# Designing a minibinder against an LRAT domain-containing protein

The site on this target, an LRAT domain-containing protein from Gammaproteobacteria, posed a problem of mixed chemistry. Its hydrophobic side chains, mostly on loops, lay among aspartates and other polar groups, so a binder had to cover the former without stranding the latter. The structures and binding effects described here were all predicted, and none was measured.

Target sequence: MSFLIGPFLKSFIDNVIKDTVIPVKGSVVYCGLFGYAEHSGIYIGDNKIVHLDGSGIIEVVSPQQFIERLSGLNPAMSIYVSCNGSSATGTNTIAKRAKKMVGKSRKYHVILDNCHQFTSGCITGNFDNADNFLWMLKSTAGNKLSTNKWRVWERKYSS

Starting binder: MTDEELLKLAENGDLDKYSIPELKTILKLAYAYLMKLNRKVEFLLSAGVDENTDPEHIRLKKEAYQIIGLIKRIMKVIEKKEKEEQ

Computed backbone of the complex, before any changes:
Amino acid sequence: MSFLIGPFLKSFIDNVIKDTVIPVKGSVVYCGLFGYAEHSGIYIGDNKIVHLDGSGIIEVVSPQQFIERLSGLNPAMSIYVSCNGSSATGTNTIAKRAKKMVGKSRKYHVILDNCHQFTSGCITGNFDNADNFLWMLKSTAGNKLSTNKWRVWERKYSS
Amino acid sequence: MTDEELLKLAENGDLDKYSIPELKTILKLAYAYLMKLNRKVEFLLSAGVDENTDPEHIRLKKEAYQIIGLIKRIMKVIEKKEKEEQ
């Protein structure tokens, strides 16, 4: 259970009425634990995610592999999906950018050249950006992909 | 070097005038300040501020991008100077 600093009532309402969602091609996805260890990527359809791995390789993974790269021992970790209200955001253009990068490598640096920078590059087309923290990526998704909400991916069911 | 001096350096500083040891020292200070900025931004977001309207969030976001840019520039200058010493 997340603790939020701020209005208790707002946090309670958000947690009680949270909905799940199915991503669309080009949706931004992330997983993480309280902002401590965070990882992001692009959903490209067919239950596949493109991400920049810690090894520096841009690769295609399943949702389970995506979580395992971060946690290893916590298979119950949620994956969050970019949304406008109740609907997932994403475009085919973003998915195509991500697919085009598969197999390429980048120097991986926790702050300077990381997964969030790669994910933001897929949104905007500029892979030399400074969106190195998750909150920066979320801001870019808000401004460029009309994202105002992040909902848990319903991996077993249609919503 | 103070946080304000780092920001001024990020805006328009001439990094070529510093030695490699001095640049490494500035780099460490810039990383420390960036982590401080990140903690402040995460606190504000956890408190529910609106990133598009809250003046402190807007200022901290601008500063974070400036410091990331400074860090990247410093690393490029160090690489250049190390090649010139080879």

The 86-residue binder met the site with its second and third helices. On helix 2, Tyr31 touched target Ile111, while Leu34, Asn38, Val41 and Leu45 lined target Phe133 and Trp135. Helix 3 ran from target Trp135 and Met136 past Ala130 to Leu112. All mutations were in the binder, and each mutant was compared with the working design, the best one up to that point.

## 1. N12D, M75R

Together, N12D and M75R were predicted to be neutral, and neither was kept. Loop position 12 made no lasting target contact with either side chain. On helix 3, Arg75 rested on target Leu112 as methionine had and also reached His109, without evident benefit.

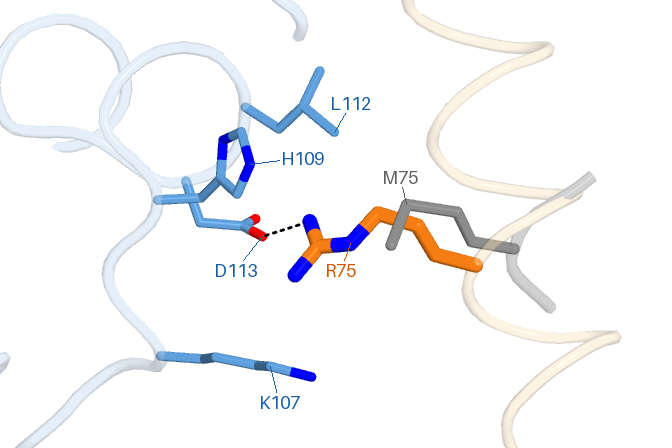
M75R beside target His109, Leu112 and Asp113, with the old side chain gray, the new one orange and target residues blue. In every panel, a dashed line is a polar contact in that particular model; some don't hold up in repeat predictions, and the text doesn't count them.

## 2. F43Y, N52T, Y65R, I68L

The mutant with F43Y, N52T, Y65R and I68L was a poorer predicted binder and could not be placed reliably. Binder Phe43 and Asn52 had made little or no contact, whereas Tyr65 and Ile68 had covered target Ala130 and Met136, with Tyr65 hydrogen-bonding to Asp131. Trading that ring for a flexible, charged chain may have spoiled the packing.

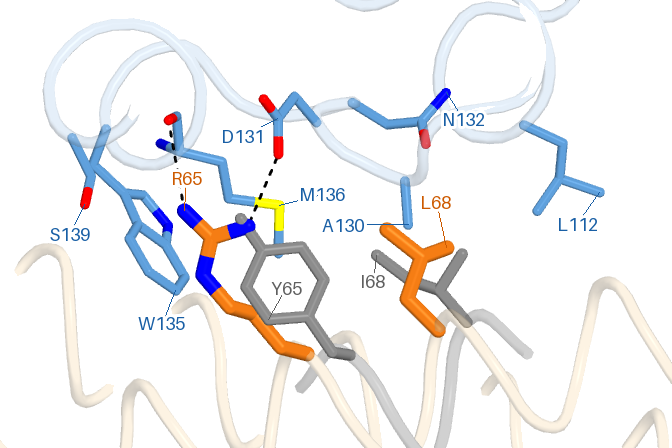
Y65R and I68L near target Ala130, Asp131 and Met136.

## 3. L34V, N38W, A47Y, Y65L

L34V, N38W, A47Y and Y65L gave a much poorer predicted binder, with no dependable binding mode. Binder Leu34 and Asn38 had lain against target Phe133, and Asn38 had hydrogen-bonded to Trp135. A bulky indole at 38 might not have fitted, and Leu65 lacked the hydroxyl to reach target Asp131. Ala47 had been outside the interface.

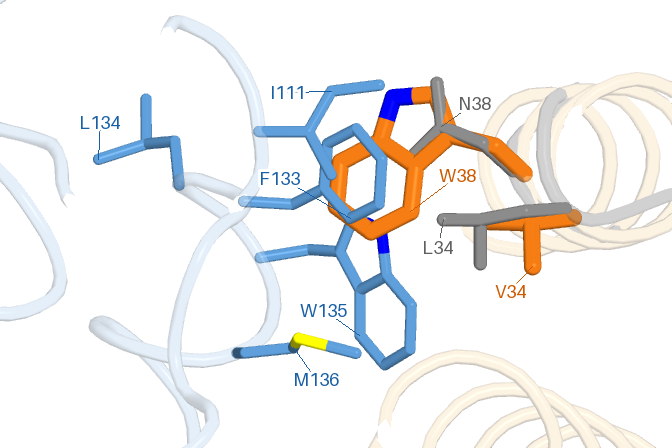
N38W and L34V, laid onto the working design's pose, near target Phe133 and Trp135.

## 4. E4K, M75F

E4K with M75F left predicted binding about the same, so the starting design stayed. Position 4, on helix 1, did not engage the target. Phe75 exchanged target Leu112 for His109 and Ile111, and binder Ile68 picked up target Asn132, apparently an even trade.

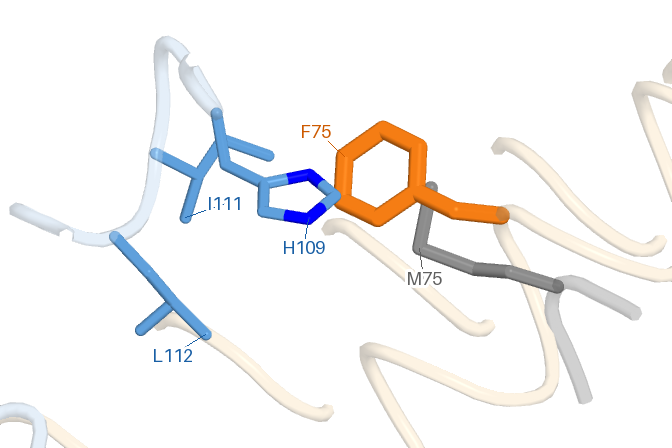
M75F beside target His109, Ile111 and Leu112.

## 5. Y31V, S46A, K61R

Combining Y31V, S46A and K61R produced a better predicted binder, which became the working design. The smaller Val31 still touched target Ile111, and Ala46 only grazed target Phe3. Arg61, like lysine, lay along target Trp135 and hydrogen-bonded to Ser139. A guanidinium group can stack well on an indole, but such similar contacts did not explain the gain.

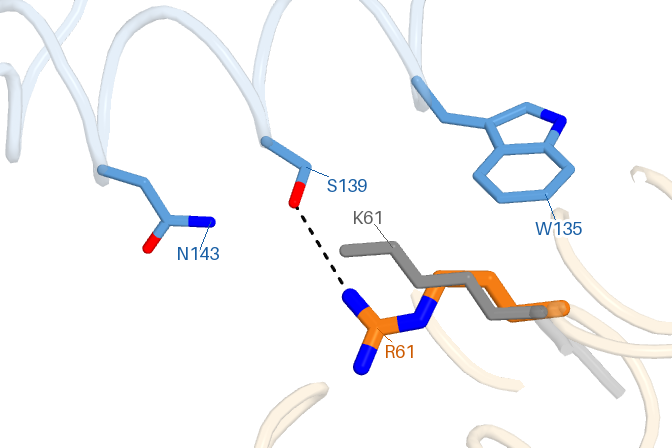
K61R near target Trp135 and Ser139.

## 6. V41I, A64F, I68T

The set V41I, A64F and I68T was predicted to be strongly deleterious, leaving the binder's position uncertain. Binder Val41 and Ala64 had both touched target Trp135, so larger side chains probably crowded it. Thr68 also brought a hydroxyl to where isoleucine had met target Ala130, Phe133 and Met136.

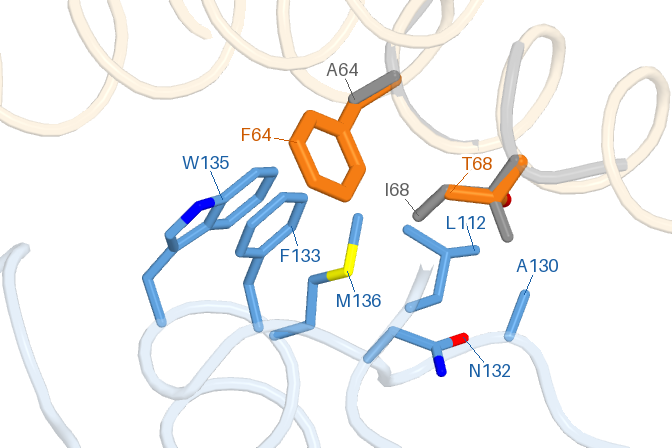
A64F and I68T, overlaid on the working design's pose, near target Ala130, Trp135 and Met136.

## 7. L45I, I68V

L45I and I68V were predicted to be beneficial, and both were carried forward. Ile45 stayed on target Trp135, while the shorter Val68 kept Ala130 but released Phe133 and Met136. Binder Tyr65 moved from target Ala130 to Trp135, and binder Lys72 and Lys76 formed salt bridges with target Asp128. Binder Glu51 and Arg61 lost their hydrogen bonds to target Ser139. The binder seemed to have settled differently, with the new contacts perhaps outweighing the lost ones.

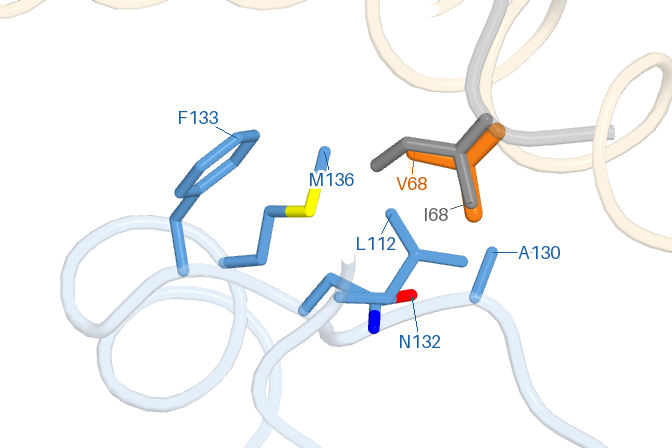
I68V near target Ala130, Phe133 and Met136.

## 8. L27F, I71M, M75R

With L27F, I71M and M75R, the mutant was a far poorer predicted binder. Yet it gained contacts: Phe27 reached target His109 and Leu112, and Met71 added Ile111 to its existing Leu112 contact. Arg75 left target His109 for Leu112 and paired with Asp113. The contacts did not account for the loss, although the added bulk may have crowded this loop.

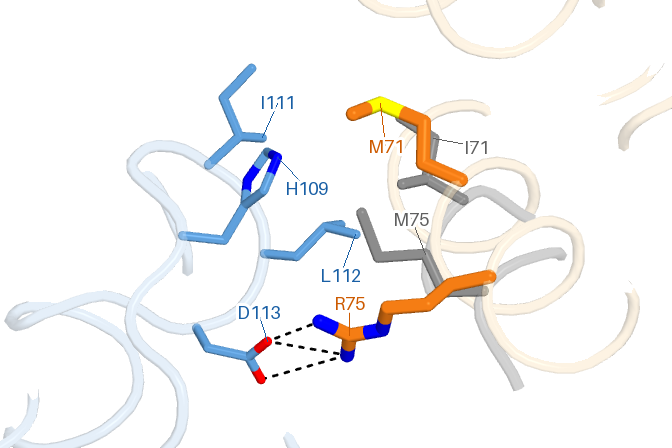
M75R and I71M beside target Ile111, Leu112 and Asp113.

## 9. V31M, V41M, E42R

V31M, V41M and E42R were predicted to be highly deleterious, and no trustworthy complex emerged. Binder Glu42 had sat near target Glu38, so reversing its charge looked favorable on paper. Any benefit may have been swamped by placing long methionines where valines had fitted against target Ile111 and Trp135.

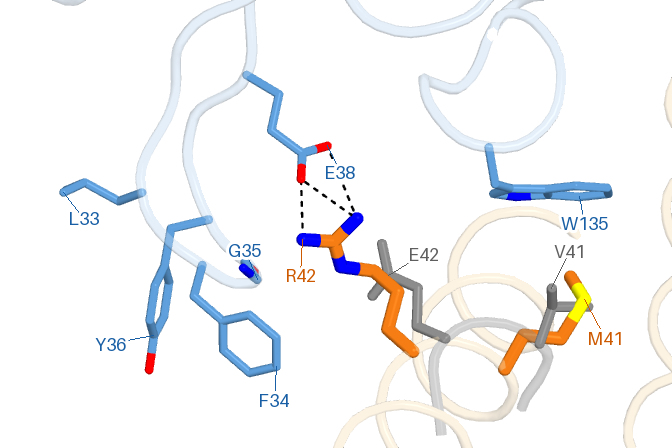
E42R and V41M near target Phe34, Glu38 and Trp135.

## 10. N38Q, V41L, I45T

The helix 2 mutations N38Q, V41L and I45T made a much poorer predicted binder of uncertain orientation. All three positions had contacted target Trp135. Glutamine's extra methylene could have displaced the hydrogen-bonding amide, while leucine added bulk and threonine removed hydrophobic surface.

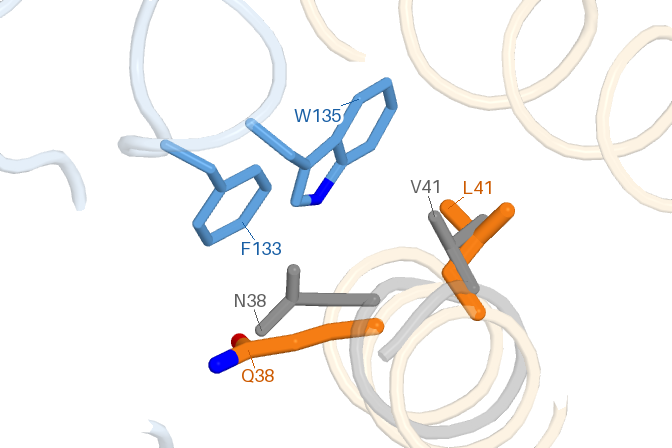
N38Q and V41L, set on the working design's pose, near target Phe133 and Trp135.

## 11. L34I, I45W, Y65F, M75F

L34I, I45W, Y65F and M75F yielded a far poorer predicted binder that could not be positioned with confidence. The original residues had touched target Phe133, Trp135, the Trp135 and Met136 pair, and His109, respectively. Phe75 had been tolerated in mutant 4, and the large Trp45 seemed the likeliest misfit, though it was not tested alone.

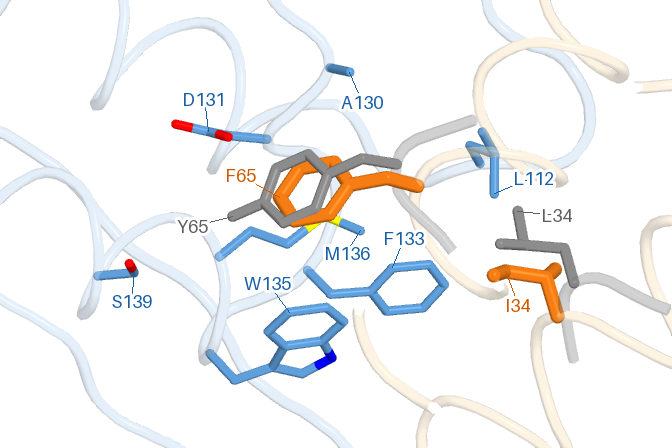
Y65F and L34I near target Phe133, Trp135 and Met136.

## 12. R61N, E79W

The pair R61N and E79W was predicted to be severely deleterious, with no well-defined complex. Binder Glu79 had made no persistent contact, whereas Arg61 had lain against target Trp135. Asparagine was probably too short to cover that ring as lysine and arginine had.

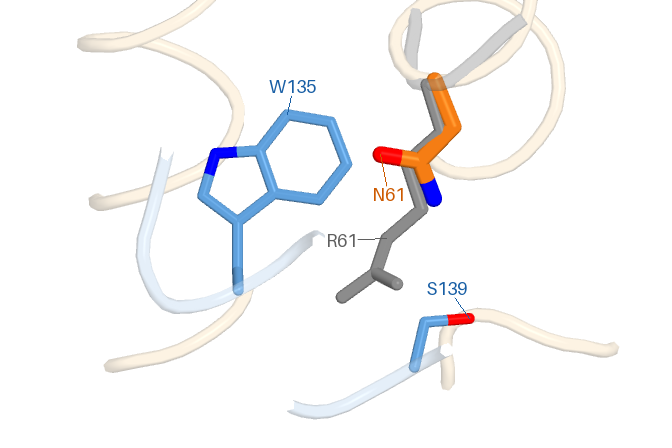
R61N, laid onto the working design's pose, near target Trp135 and Ser139.

## 13. N38T, I71D, K76I, E79Q

N38T, I71D, K76I and E79Q added up to a poorer predicted binder. Thr38 preserved the packing on target Phe133 and the hydrogen bond to Trp135, and Gln79 merely brushed target Lys107. Asp71, however, put a charge against hydrophobic target Leu112. Both salt bridges to target Asp128 vanished, as position 76 lost its charge and binder Lys72 turned to target Gln117 and the Leu112 backbone. These changes plausibly outweighed a new contact between binder Glu42 and target Trp135.

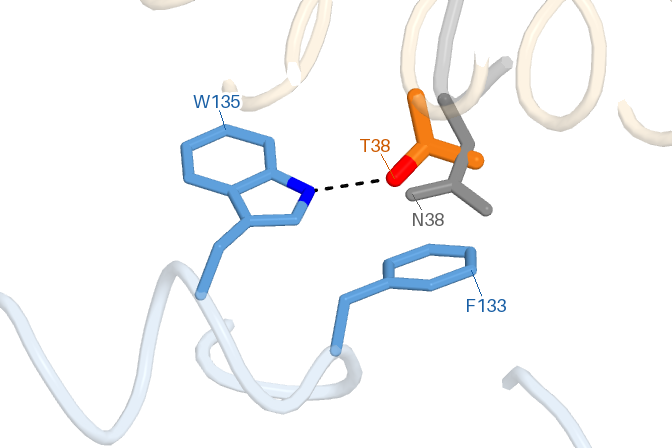
N38T beside target Phe133 and Trp135.

## 14. N38D, V41R, E42M

Introducing N38D, V41R and E42M gave a much poorer predicted binder with no reliable placement. Met42 removed the like-charge pairing with target Glu38, but the other two mutations put charges where neutral side chains had packed against target Phe133 and Trp135. Burying those charges would probably have been costly.

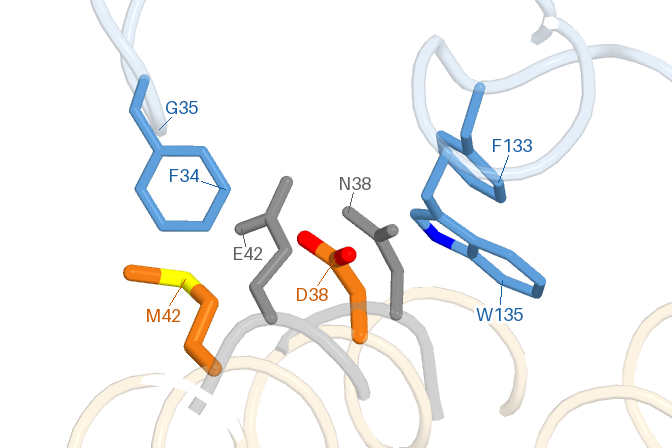
E42M and N38D, overlaid on the working design's pose, near target Phe34, Phe133 and Trp135.

## 15. E4K, I67T, G69R, M75R

The mutant carrying E4K, I67T, G69R and M75R was a better predicted binder and became the working design. Lys4 and Thr67 stayed clear of the target, and Arg69 just skimmed target Ala130. Arg75 moved from target His109 to Leu112 and formed a salt bridge with Asp113, suiting both the hydrophobic and the acidic neighbor. It could not take sole credit, since M75R had also appeared in the neutral mutant 1 and, with this same bridge, in the far poorer mutant 8.

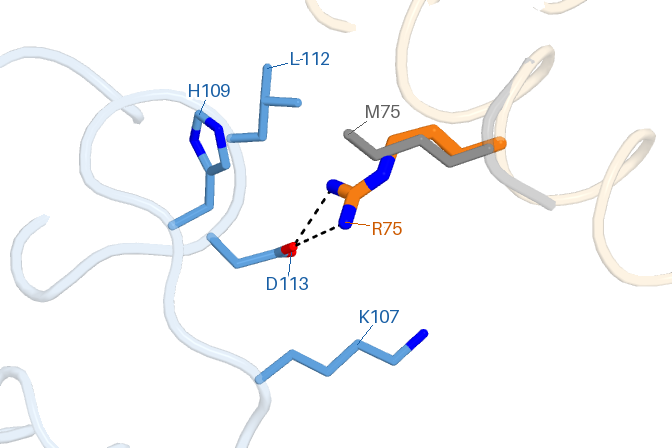
M75R near target His109, Leu112 and Asp113.

## 16. N38L, E42L, R75H

N38L, E42L and R75H were predicted to be strongly deleterious, and the binding mode became uncertain. The Leu38 side chain could not hydrogen-bond to target Trp135, and the shorter, largely neutral His75 was unlikely to hold target Asp113. Replacing binder Glu42, which had touched target Phe34 and sat near Glu38, did not compensate.

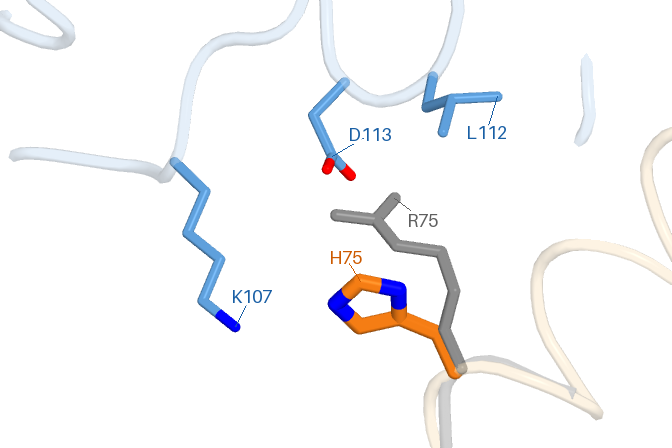
R75H, set on the working design's pose, near target Leu112 and Asp113.

## What the target asked of a binder

Mutant 15 was the best overall, a far better predicted binder than the starting design, with a confidently modelled interface. It carried E4K, Y31V, L45I, S46A, K61R, I67T, I68V, G69R and M75R.

Final binder: MTDKELLKLAENGDLDKYSIPELKTILKLAVAYLMKLNRKVEFLIAAGVDENTDPEHIRLRKEAYQTVRLIKRIRKVIEKKEKEEQ

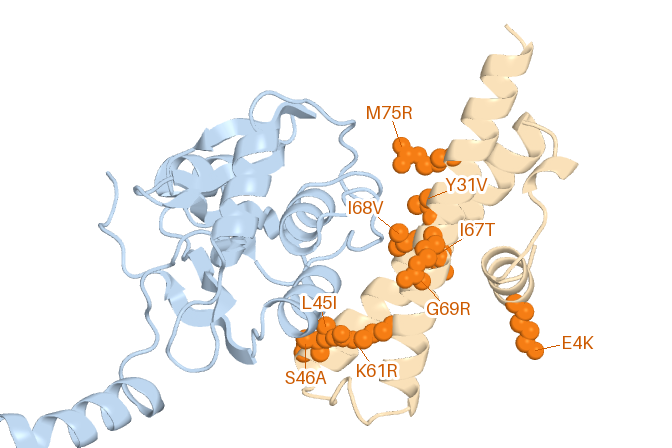
The final complex, with the target pale blue, the binder pale orange and side chains that differ from the start as orange spheres.

Because mutations always came in groups, preferences at single positions remained inferences. The predictions favored a close fit around target Trp135: compact Val41 and Ala64, aliphatic Ile45, a long basic side chain at 61, and Tyr65, which also covered target Met136. Binder Asn38 supplied a small, neutral hydrogen-bonding group, a role threonine could mimic, albeit in a poorer mutant. Hydrophobic Leu34 and Met35 covered target Phe133, Val68 met Ala130, and Ile71 met Leu112.

At the polar rim, the predictions favored basic residues on helix 3, with binder Arg75 at target Asp113, Lys76 at Asp128 and Lys72 at the Asn129 backbone. They disfavored mutants that enlarged positions 41 or 64, shortened 61, replaced Tyr65, or put charges at 38, 41 or 71. Extra contacts alone did not ensure a better predicted binder.